# Side-chain replacements in a minibinder against a bacterial GIY-YIG domain-containing protein

Target sequence: MNVADLRPKPPHQVDFSLYSASRTPEYSGCYCLTNASGDILYIGQAASIRQRLSQHFDSDKRSANTIHGRISVAWWCEFNEAGISALERGWIESARLCDGNLPPLNRIGAPI

Starting minibinder sequence: RESAYEILKRLAEEGNLPEIEKILRDEGFSEEWIDIFMEYFSNSDRLRKPGLELLRAFLEKMEQ

The predicted pose of the binder on its target:
Amino acid sequence: MNVADLRPKPPHQVDFSLYSASRTPEYSGCYCLTNASGDILYIGQAASIRQRLSQHFDSDKRSANTIHGRISVAWWCEFNEAGISALERGWIESARLCDGNLPPLNRIGAPI
Amino acid sequence: RESAYEILKRLAEEGNLPEIEKILRDEGFSEEWIDIFMEYFSNSDRLRKPGLELLRAFLEKMEQ
Repeated sequence: MNVADLRPKPPHQVDFSLYSASRTPEYSGCYCLTNASGDILYIGQAASIRQRLSQHFDSDKRSANTIHGRISVAWWCEFNEAGISALERGWIESARLCDGNLPPLNRIGAPI
Repeated sequence: RESAYEILKRLAEEGNLPEIEKILRDEGFSEEWIDIFMEYFSNSDRLRKPGLELLRAFLEKMEQ
């Protein structure tokens, strides 16, 4: 599944890099991590996008390899905190319908 | 006395998509979000529950 197929499509992106934290906001929302082509590798939610993406940017997990490559881009959308779990489930279920499984890094035992 | 959420949940279970769309428009949802909800309700029974959870979160915020 590609990030362009998410509903809502996340309108914001940064390169998945140690230096990207200052370009990310503190508000709540949902995010996904993709390869350079936008193929979805991970879907998550956060009360603070900056705190959560900073954890991923700083983590040894940033070098995690999947059958679809490595994480290259982080994408996010703002959403009210009370609703981020519902939005994340919507994104994850869309990925299950499209791909027949969770994104590679959401699966049990994934490094991230 | 039936809440907006309970009405929309029943309509989604019945597959009455045109009436759902009308109610969302009357409640002041943007065209973008109306399209998003209609995709959730029309594509699969598996997306109906996530769609309803998302809709509940929106309606609760709007009541503030």

All structures and effects on binding described here were predicted by computation, not measured.

## Mutant 1

The first mutant changed the binder's Leu47 to Tyr and Ala57 to Glu. Computed binding went down sharply from the starting design, which remained the baseline. Both positions lay in binder helix 4, where Leu47 had rested against target Glu93 and Leu97, and Ala57 had grazed target Gly83. The mutant could not be placed reliably on the target. Either larger side chain may have crowded the interface.

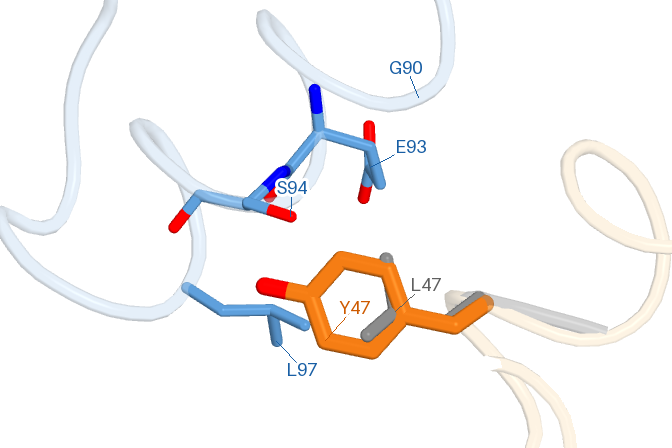
Leu47 to Tyr, overlaid on the baseline pose near target Glu93 and Leu97, with the old side chain gray, the new one orange and target residues blue. Only one of the repeated predictions is pictured each time, with dashes for its possible hydrogen bonds; the discussion ignores those that don't recur across predictions.

## Mutant 2

With Arg46 to Thr and Leu54 to Glu, predicted affinity fell steeply, and the baseline was kept. In helix 4, Arg46 had formed a salt bridge with target Glu93, while Leu54 had nestled against target Phe79 and Leu87. No dependable binding geometry emerged. Burying a carboxylate among hydrophobic groups is costly, making Glu54 a plausible cause, although threonine also gave up the positive charge at 46.

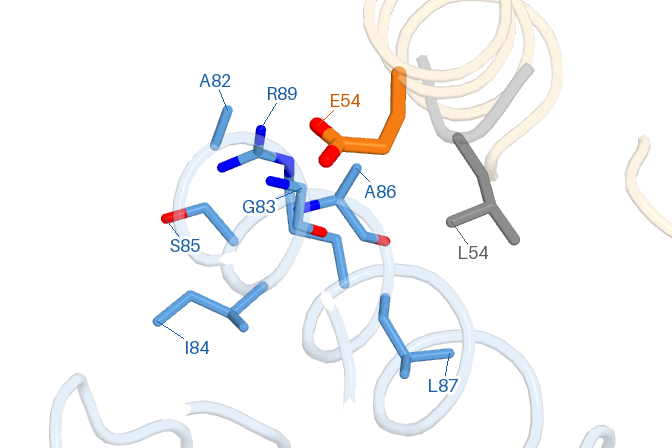
Leu54 to Glu, overlaid on the baseline pose near target Ala86 and Leu87.

## Mutant 3

Ile36 to Met together with Ala57 to Gly was strongly disfavored by the calculation and was discarded. Ile36, in helix 3, had lain against target Arg7 and Pro8, but the mutant's placement was uncertain. Methionine is more flexible than isoleucine and glycine tends to destabilize helices, so either could have loosened the binding surface.

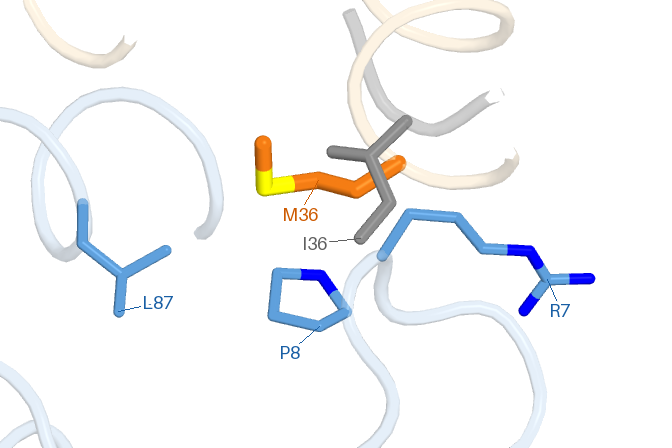
Ile36 to Met, with target Arg7, Pro8 and Leu87.

## Mutant 4

When Arg46 to Tyr was paired with Lys61 to His, the modelled interface deteriorated severely, leaving the baseline unchanged. Lys61, late in helix 4, had contacted target Asn80, and Arg46 had paired with target Glu93. Both flexible, cationic side chains became largely neutral rings. Without a trustworthy pose, the loss could not be traced to either.

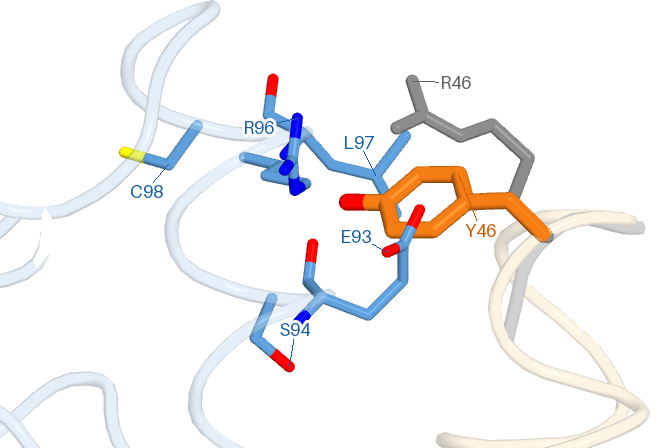
Arg46 to Tyr, overlaid on the baseline pose near target Glu93, Arg96 and Leu97.

## Mutant 5

Predicted affinity decreased with Arg46 to Leu and Lys61 to Gln, so neither was retained. Gln61 preserved the contact with target Asn80. Leu46 escaped arginine's proximity to the like-charged target Arg96, but lost the salt bridge to Glu93 and only brushed Leu97. The contacts pointed to position 46, though they did not prove it responsible.

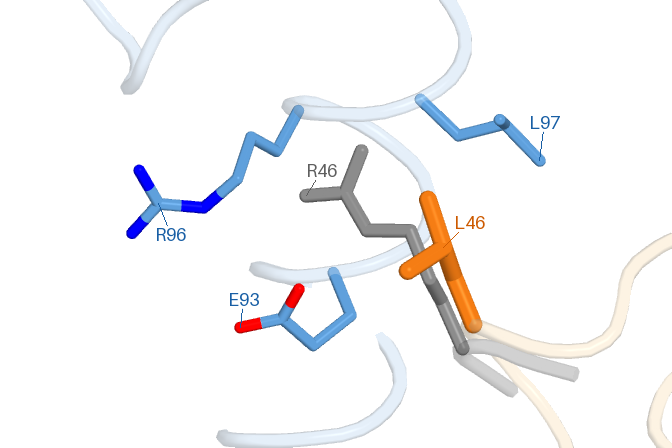
Arg46 to Leu, with target Glu93, Arg96 and Leu97.

## Mutant 6

The next mutant combined Arg46 to Lys with Phe58 to Tyr. Predicted affinity rose greatly, and it became the baseline. Tyr58, in helix 4, lay against target Phe79 as phenylalanine had. Lys46 made just a glancing contact with target Leu97, with neither the Glu93 bridge nor the close approach to Arg96. Elsewhere, binder Tyr40 gained a hydrogen bond to the backbone of target Gly90. These modest changes did not readily explain so large a gain, and neither replacement could be credited alone.

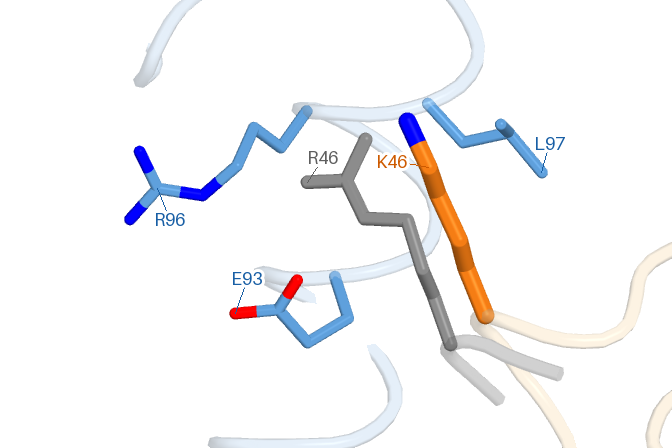
Arg46 to Lys, with target Glu93, Arg96 and Leu97.

## Mutant 7

The modelled interface improved with Glu39 to Trp and Leu54 to Ile, and both were carried forward. In helix 3, Trp39 gave up glutamate's salt bridge to target Arg7 but still lay against that residue. Ile54 kept target Leu87 and exchanged Phe79 for Ala86. Binder Lys46 settled against target Leu97, while Tyr40 lost its bond to Gly90 and binder Glu53 packed less closely with target Arg89. An indole ring is a good partner for arginine, but a better fit of the branched isoleucine could equally have supplied the gain.

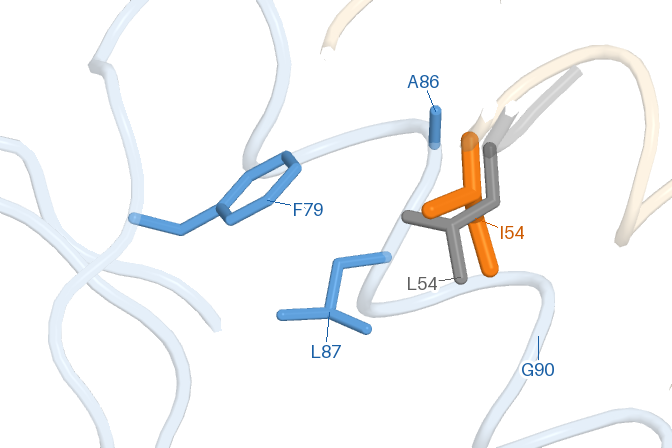
Leu54 to Ile, with target Phe79, Ala86 and Leu87.

## Mutant 8

Trp39 to Arg, accompanied by Ser44 to Gln, made computed binding go down, and the baseline stood. Arg39 still touched target Arg7 but brought a positive charge next to it. In the loop between helices 3 and 4, Gln44 lost serine's faint contact with target Leu97. Repulsion at 39 seemed the likelier cause, since both glutamate and tryptophan had avoided it.

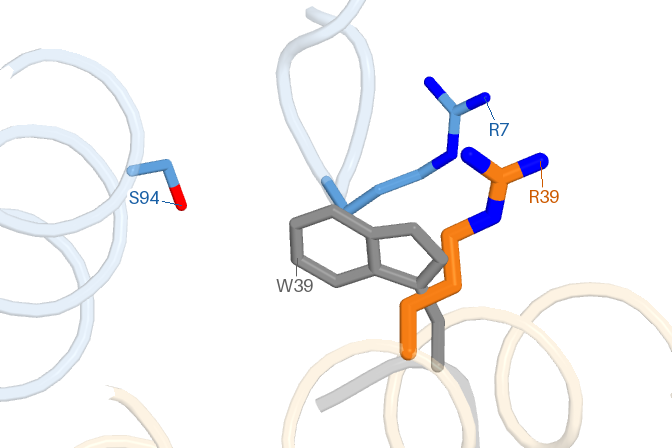
Trp39 to Arg, with target Arg7 and Ser94.

## Mutant 9

The single replacement Glu53 to Gln left predicted affinity essentially unchanged and was not adopted. Glu53, in helix 4, had formed a salt bridge with target Arg89, whereas the neutral amide only skimmed Ala86 and Arg89. The bridge apparently contributed little here, as is common when water competes for both charges.

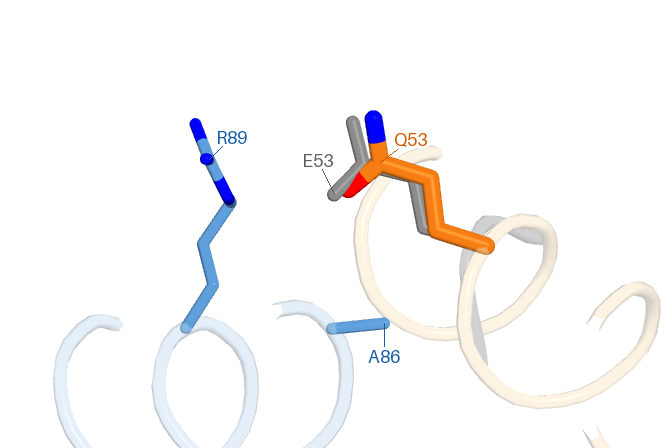
Glu53 to Gln, with target Ala86 and Arg89.

## Mutant 10

Predicted affinity increased with Pro50 to Ile, which entered the baseline. Proline, in helix 4, had contacted target Glu93; isoleucine instead covered Arg89 and Gly90. Binder Lys46 shifted from target Leu97 to form a salt bridge with Glu93, and binder Ile54 reached target Phe79. Glycine leaves room on a helix surface that a neighboring hydrophobic side chain can fill. Isoleucine probably did so, and it also restored the backbone NH that proline lacks.

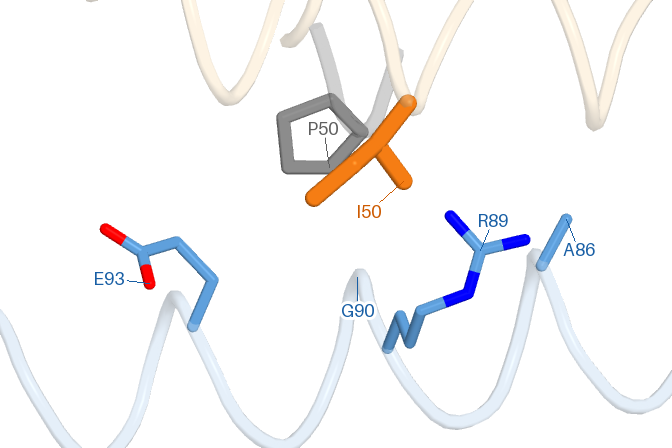
Pro50 to Ile, with target Arg89, Gly90 and Glu93.

## Mutant 11

Combining Lys46 to Arg with Ile54 to Phe was disfavored by the calculation, so the baseline was retained. Arg46 maintained the bridge to target Glu93. Phe54 kept target Phe79 and Leu87 but traded Ala86 for Pro8. Around it, binder Trp33 lost target Phe79, Ile50 lost target Gly90, and Ala57 lost a backbone hydrogen bond to target Asn80. The ring may have displaced its neighbors, although the return to arginine could also have mattered.

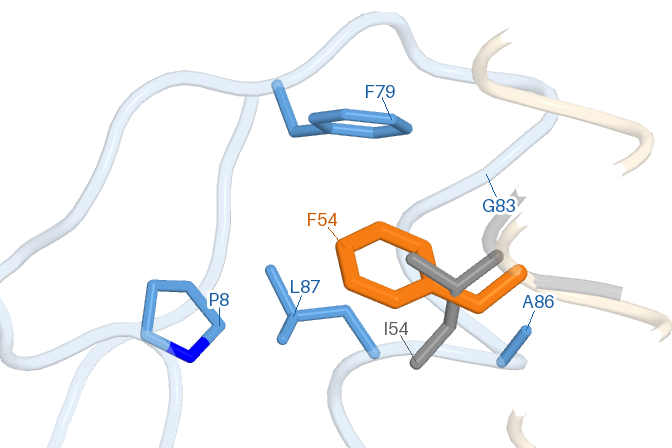
Ile54 to Phe, with target Pro8, Phe79, Ala86 and Leu87.

## Mutant 12

For Leu47 to Tyr with Glu53 to Asp, predicted affinity fell a long way, and both were dropped. Asp53 preserved the bridge to target Arg89. Tyr47 stayed against target Glu93 and hydrogen-bonded to its backbone, but lost Leu97. Binder Tyr40 bonded to the backbone of target Gly90, while both it and Trp39 let go of target Arg7. Tyr47 had now appeared in two heavily disfavored mutants, suggesting, without isolating the effect, that its bulk pushed the binder out of position.

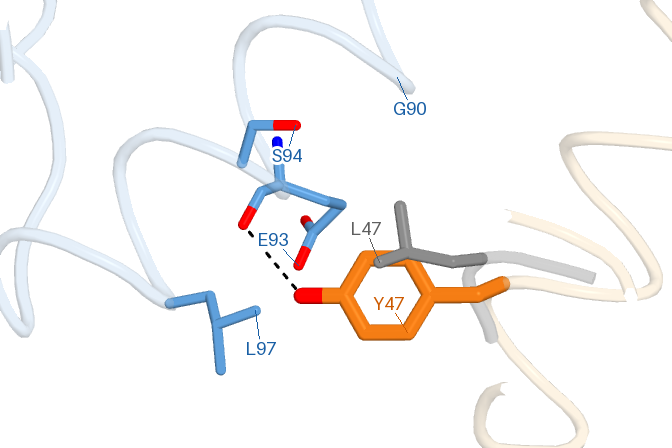
Leu47 to Tyr, with target Glu93 and Leu97.

## Mutant 13

Computed binding held roughly steady after Ile36 to Val and Glu60 to Lys, and the baseline stayed. The smaller valine retained target Arg7 and Pro8, so a short branched side chain seemed sufficient. Glu60 had been at the fringe, near target Asn80 and Ala82, and Lys60 made no lasting contact.

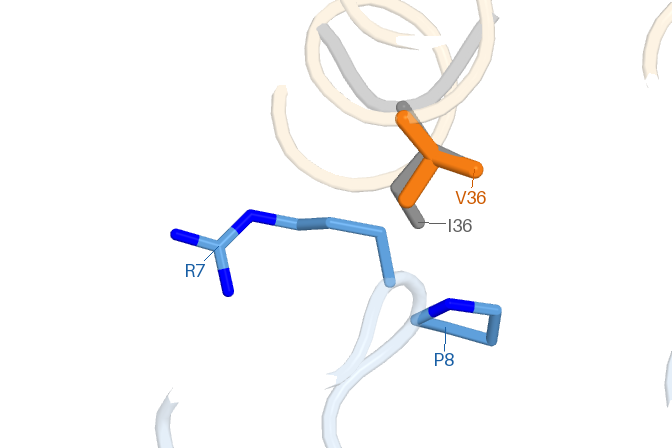
Ile36 to Val, with target Arg7 and Pro8.

## Mutant 14

Ala57 to Arg made no appreciable difference to predicted affinity and was not kept. In this baseline, alanine touched target Phe79 and made a backbone hydrogen bond to Asn80. Arginine instead lay along target Ala82 and Gly83, bonding to the backbone of Ala82. The exchange appeared even, and it indicated that size alone was no obstacle at 57.

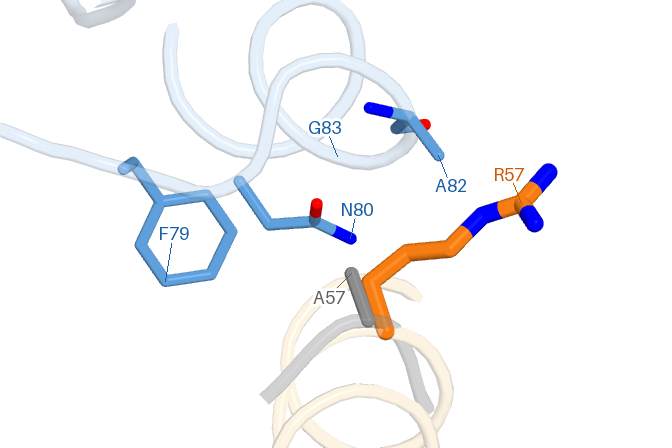
Ala57 to Arg, with target Phe79, Asn80, Ala82 and Gly83.

## Mutant 15

The modelled interface deteriorated drastically with Glu53 to Gln and Ile54 to His, and the pair was rejected. No reliable complex was obtained. Since Gln53 alone had been harmless in an earlier baseline, histidine was the stronger suspect. It put a polar ring where isoleucine had met the nonpolar target Phe79, Ala86 and Leu87, echoing the result with Glu54.

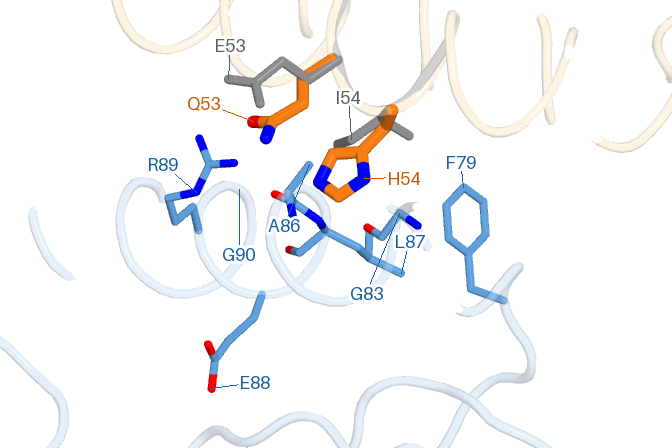
Ile54 to His and Glu53 to Gln, overlaid on the baseline pose near target Phe79, Ala86, Leu87 and Arg89.

## Mutant 16

Ser44 to Thr with Tyr58 to Gln was neither favored nor disfavored by the calculation, so the baseline remained. Thr44 reached target Leu97, which serine no longer touched consistently. Gln58 still lay against target Phe79, although binder Ala57 lost its contacts with Phe79 and Asn80. An aromatic ring at 58 thus seemed dispensable, unless threonine had offset its loss.

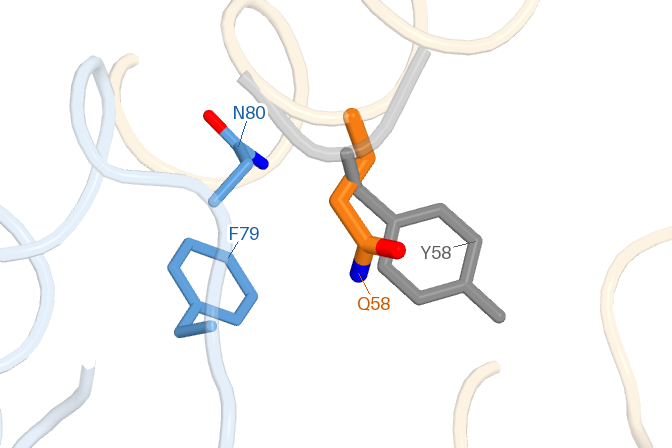
Tyr58 to Gln, with target Phe79 and Asn80.

## Mutant 17

Computed binding went down with Glu53 to Ile and Ala57 to Ile, and neither was carried forward. Ile53 exchanged the bridge to target Arg89 for contact with Ala86. Ile57 moved from target Phe79 and Asn80 to Ala82 and Gly83, and binder Lys61 also lost Asn80. Similar shifts had been tolerated separately with Gln53 and Arg57, so the combined losses, or two rigid nonpolar groups at this partly polar edge, may have been responsible.

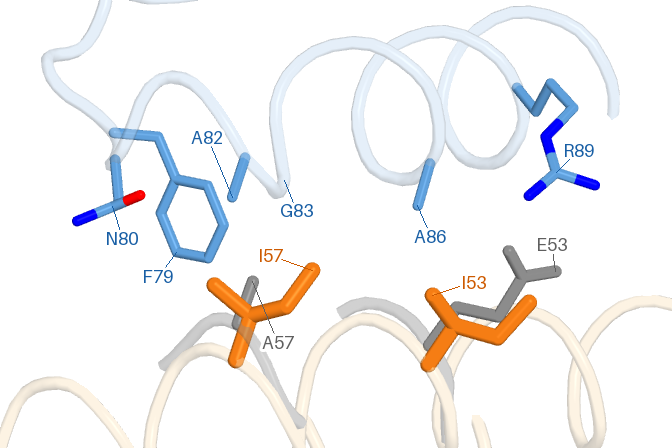
Ala57 to Ile and Glu53 to Ile, with target Phe79, Asn80, Ala82, Gly83, Ala86 and Arg89.

## Mutant 18

Predicted affinity stayed about level with Asn43 to Lys, which was not adopted. Neither side chain at this binder loop position touched the target persistently, so the added charge presumably had little to act on.

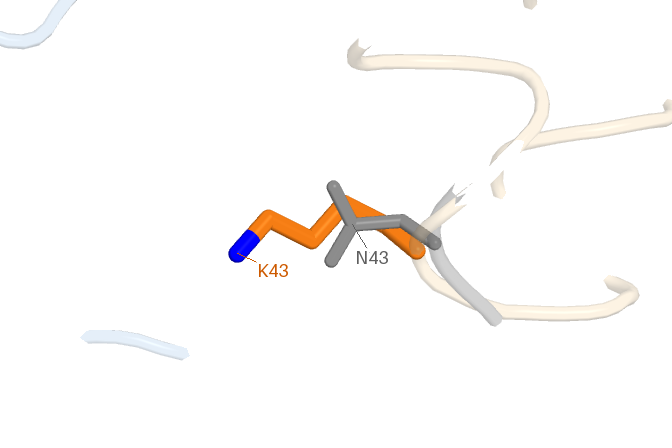
Asn43 to Lys, with no target residue close enough to be drawn.

## Mutant 19

After Tyr40 to Phe, computed binding was much as before, and tyrosine was kept. Removing the hydroxyl in helix 3 eliminated the hydrogen bond to the backbone of target Arg7 and the packing against that residue, but the ring remained on Gly90. Binder Leu47 also lost target Leu97, and Ile50 lost Gly90. The contacts did not explain why these losses cost so little.

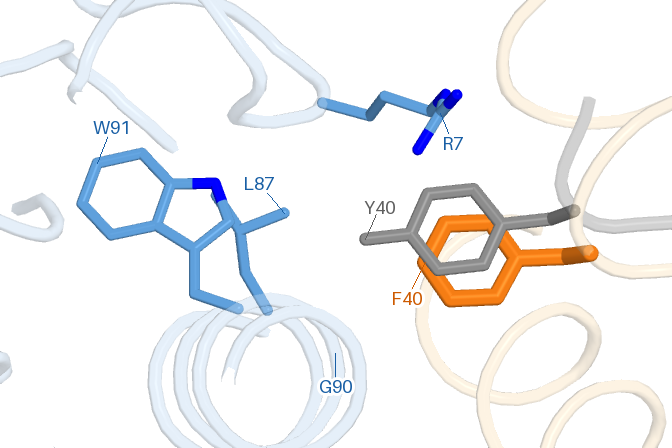
Tyr40 to Phe, with target Arg7 and Gly90.

## The final design and the target's preferences

Mutant 10 was the best design overall, with a confidently modelled interface and a predicted affinity far above that of the start. It carried Glu39 to Trp, Arg46 to Lys, Pro50 to Ile, Leu54 to Ile and Phe58 to Tyr.

Final sequence: RESAYEILKRLAEEGNLPEIEKILRDEGFSEEWIDIFMWYFSNSDKLRKIGLEILRAYLEKMEQ

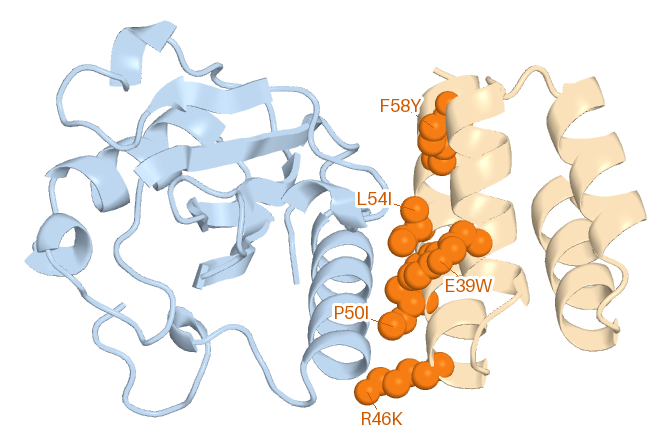
The final complex, with the target pale blue, the binder pale orange and side chains that differ from the start as orange spheres.

The predictions favored an aliphatic core along binder helix 4: Leu47 against target Glu93 and Leu97, Ile50 over Arg89 and Gly90, and Ile54 against Phe79, Ala86 and Leu87. Only Ile50 was shown to help on its own. Binder helix 3 covered target Arg7, Pro8, Phe79 and Gly90 with Trp33, a branched residue at 36, and aromatic rings at 39 and 40. At 46, the favored designs had lysine, which finally paired with target Glu93.

The edges were more permissive. The calculation tolerated Gln53, Arg57, Lys43 and Phe40 singly, and Gln58 alongside Thr44. Binder Lys61 contacted target Asn80 but was never changed alone.

The features to avoid were inferred from paired replacements and were therefore less certain. The predictions disfavored binders with a charged, polar or aromatic residue at 54, tyrosine at 47, an uncharged residue at 46, arginine at 39 beside target Arg7, glycine or glutamate at 57, or isoleucine at both 53 and 57.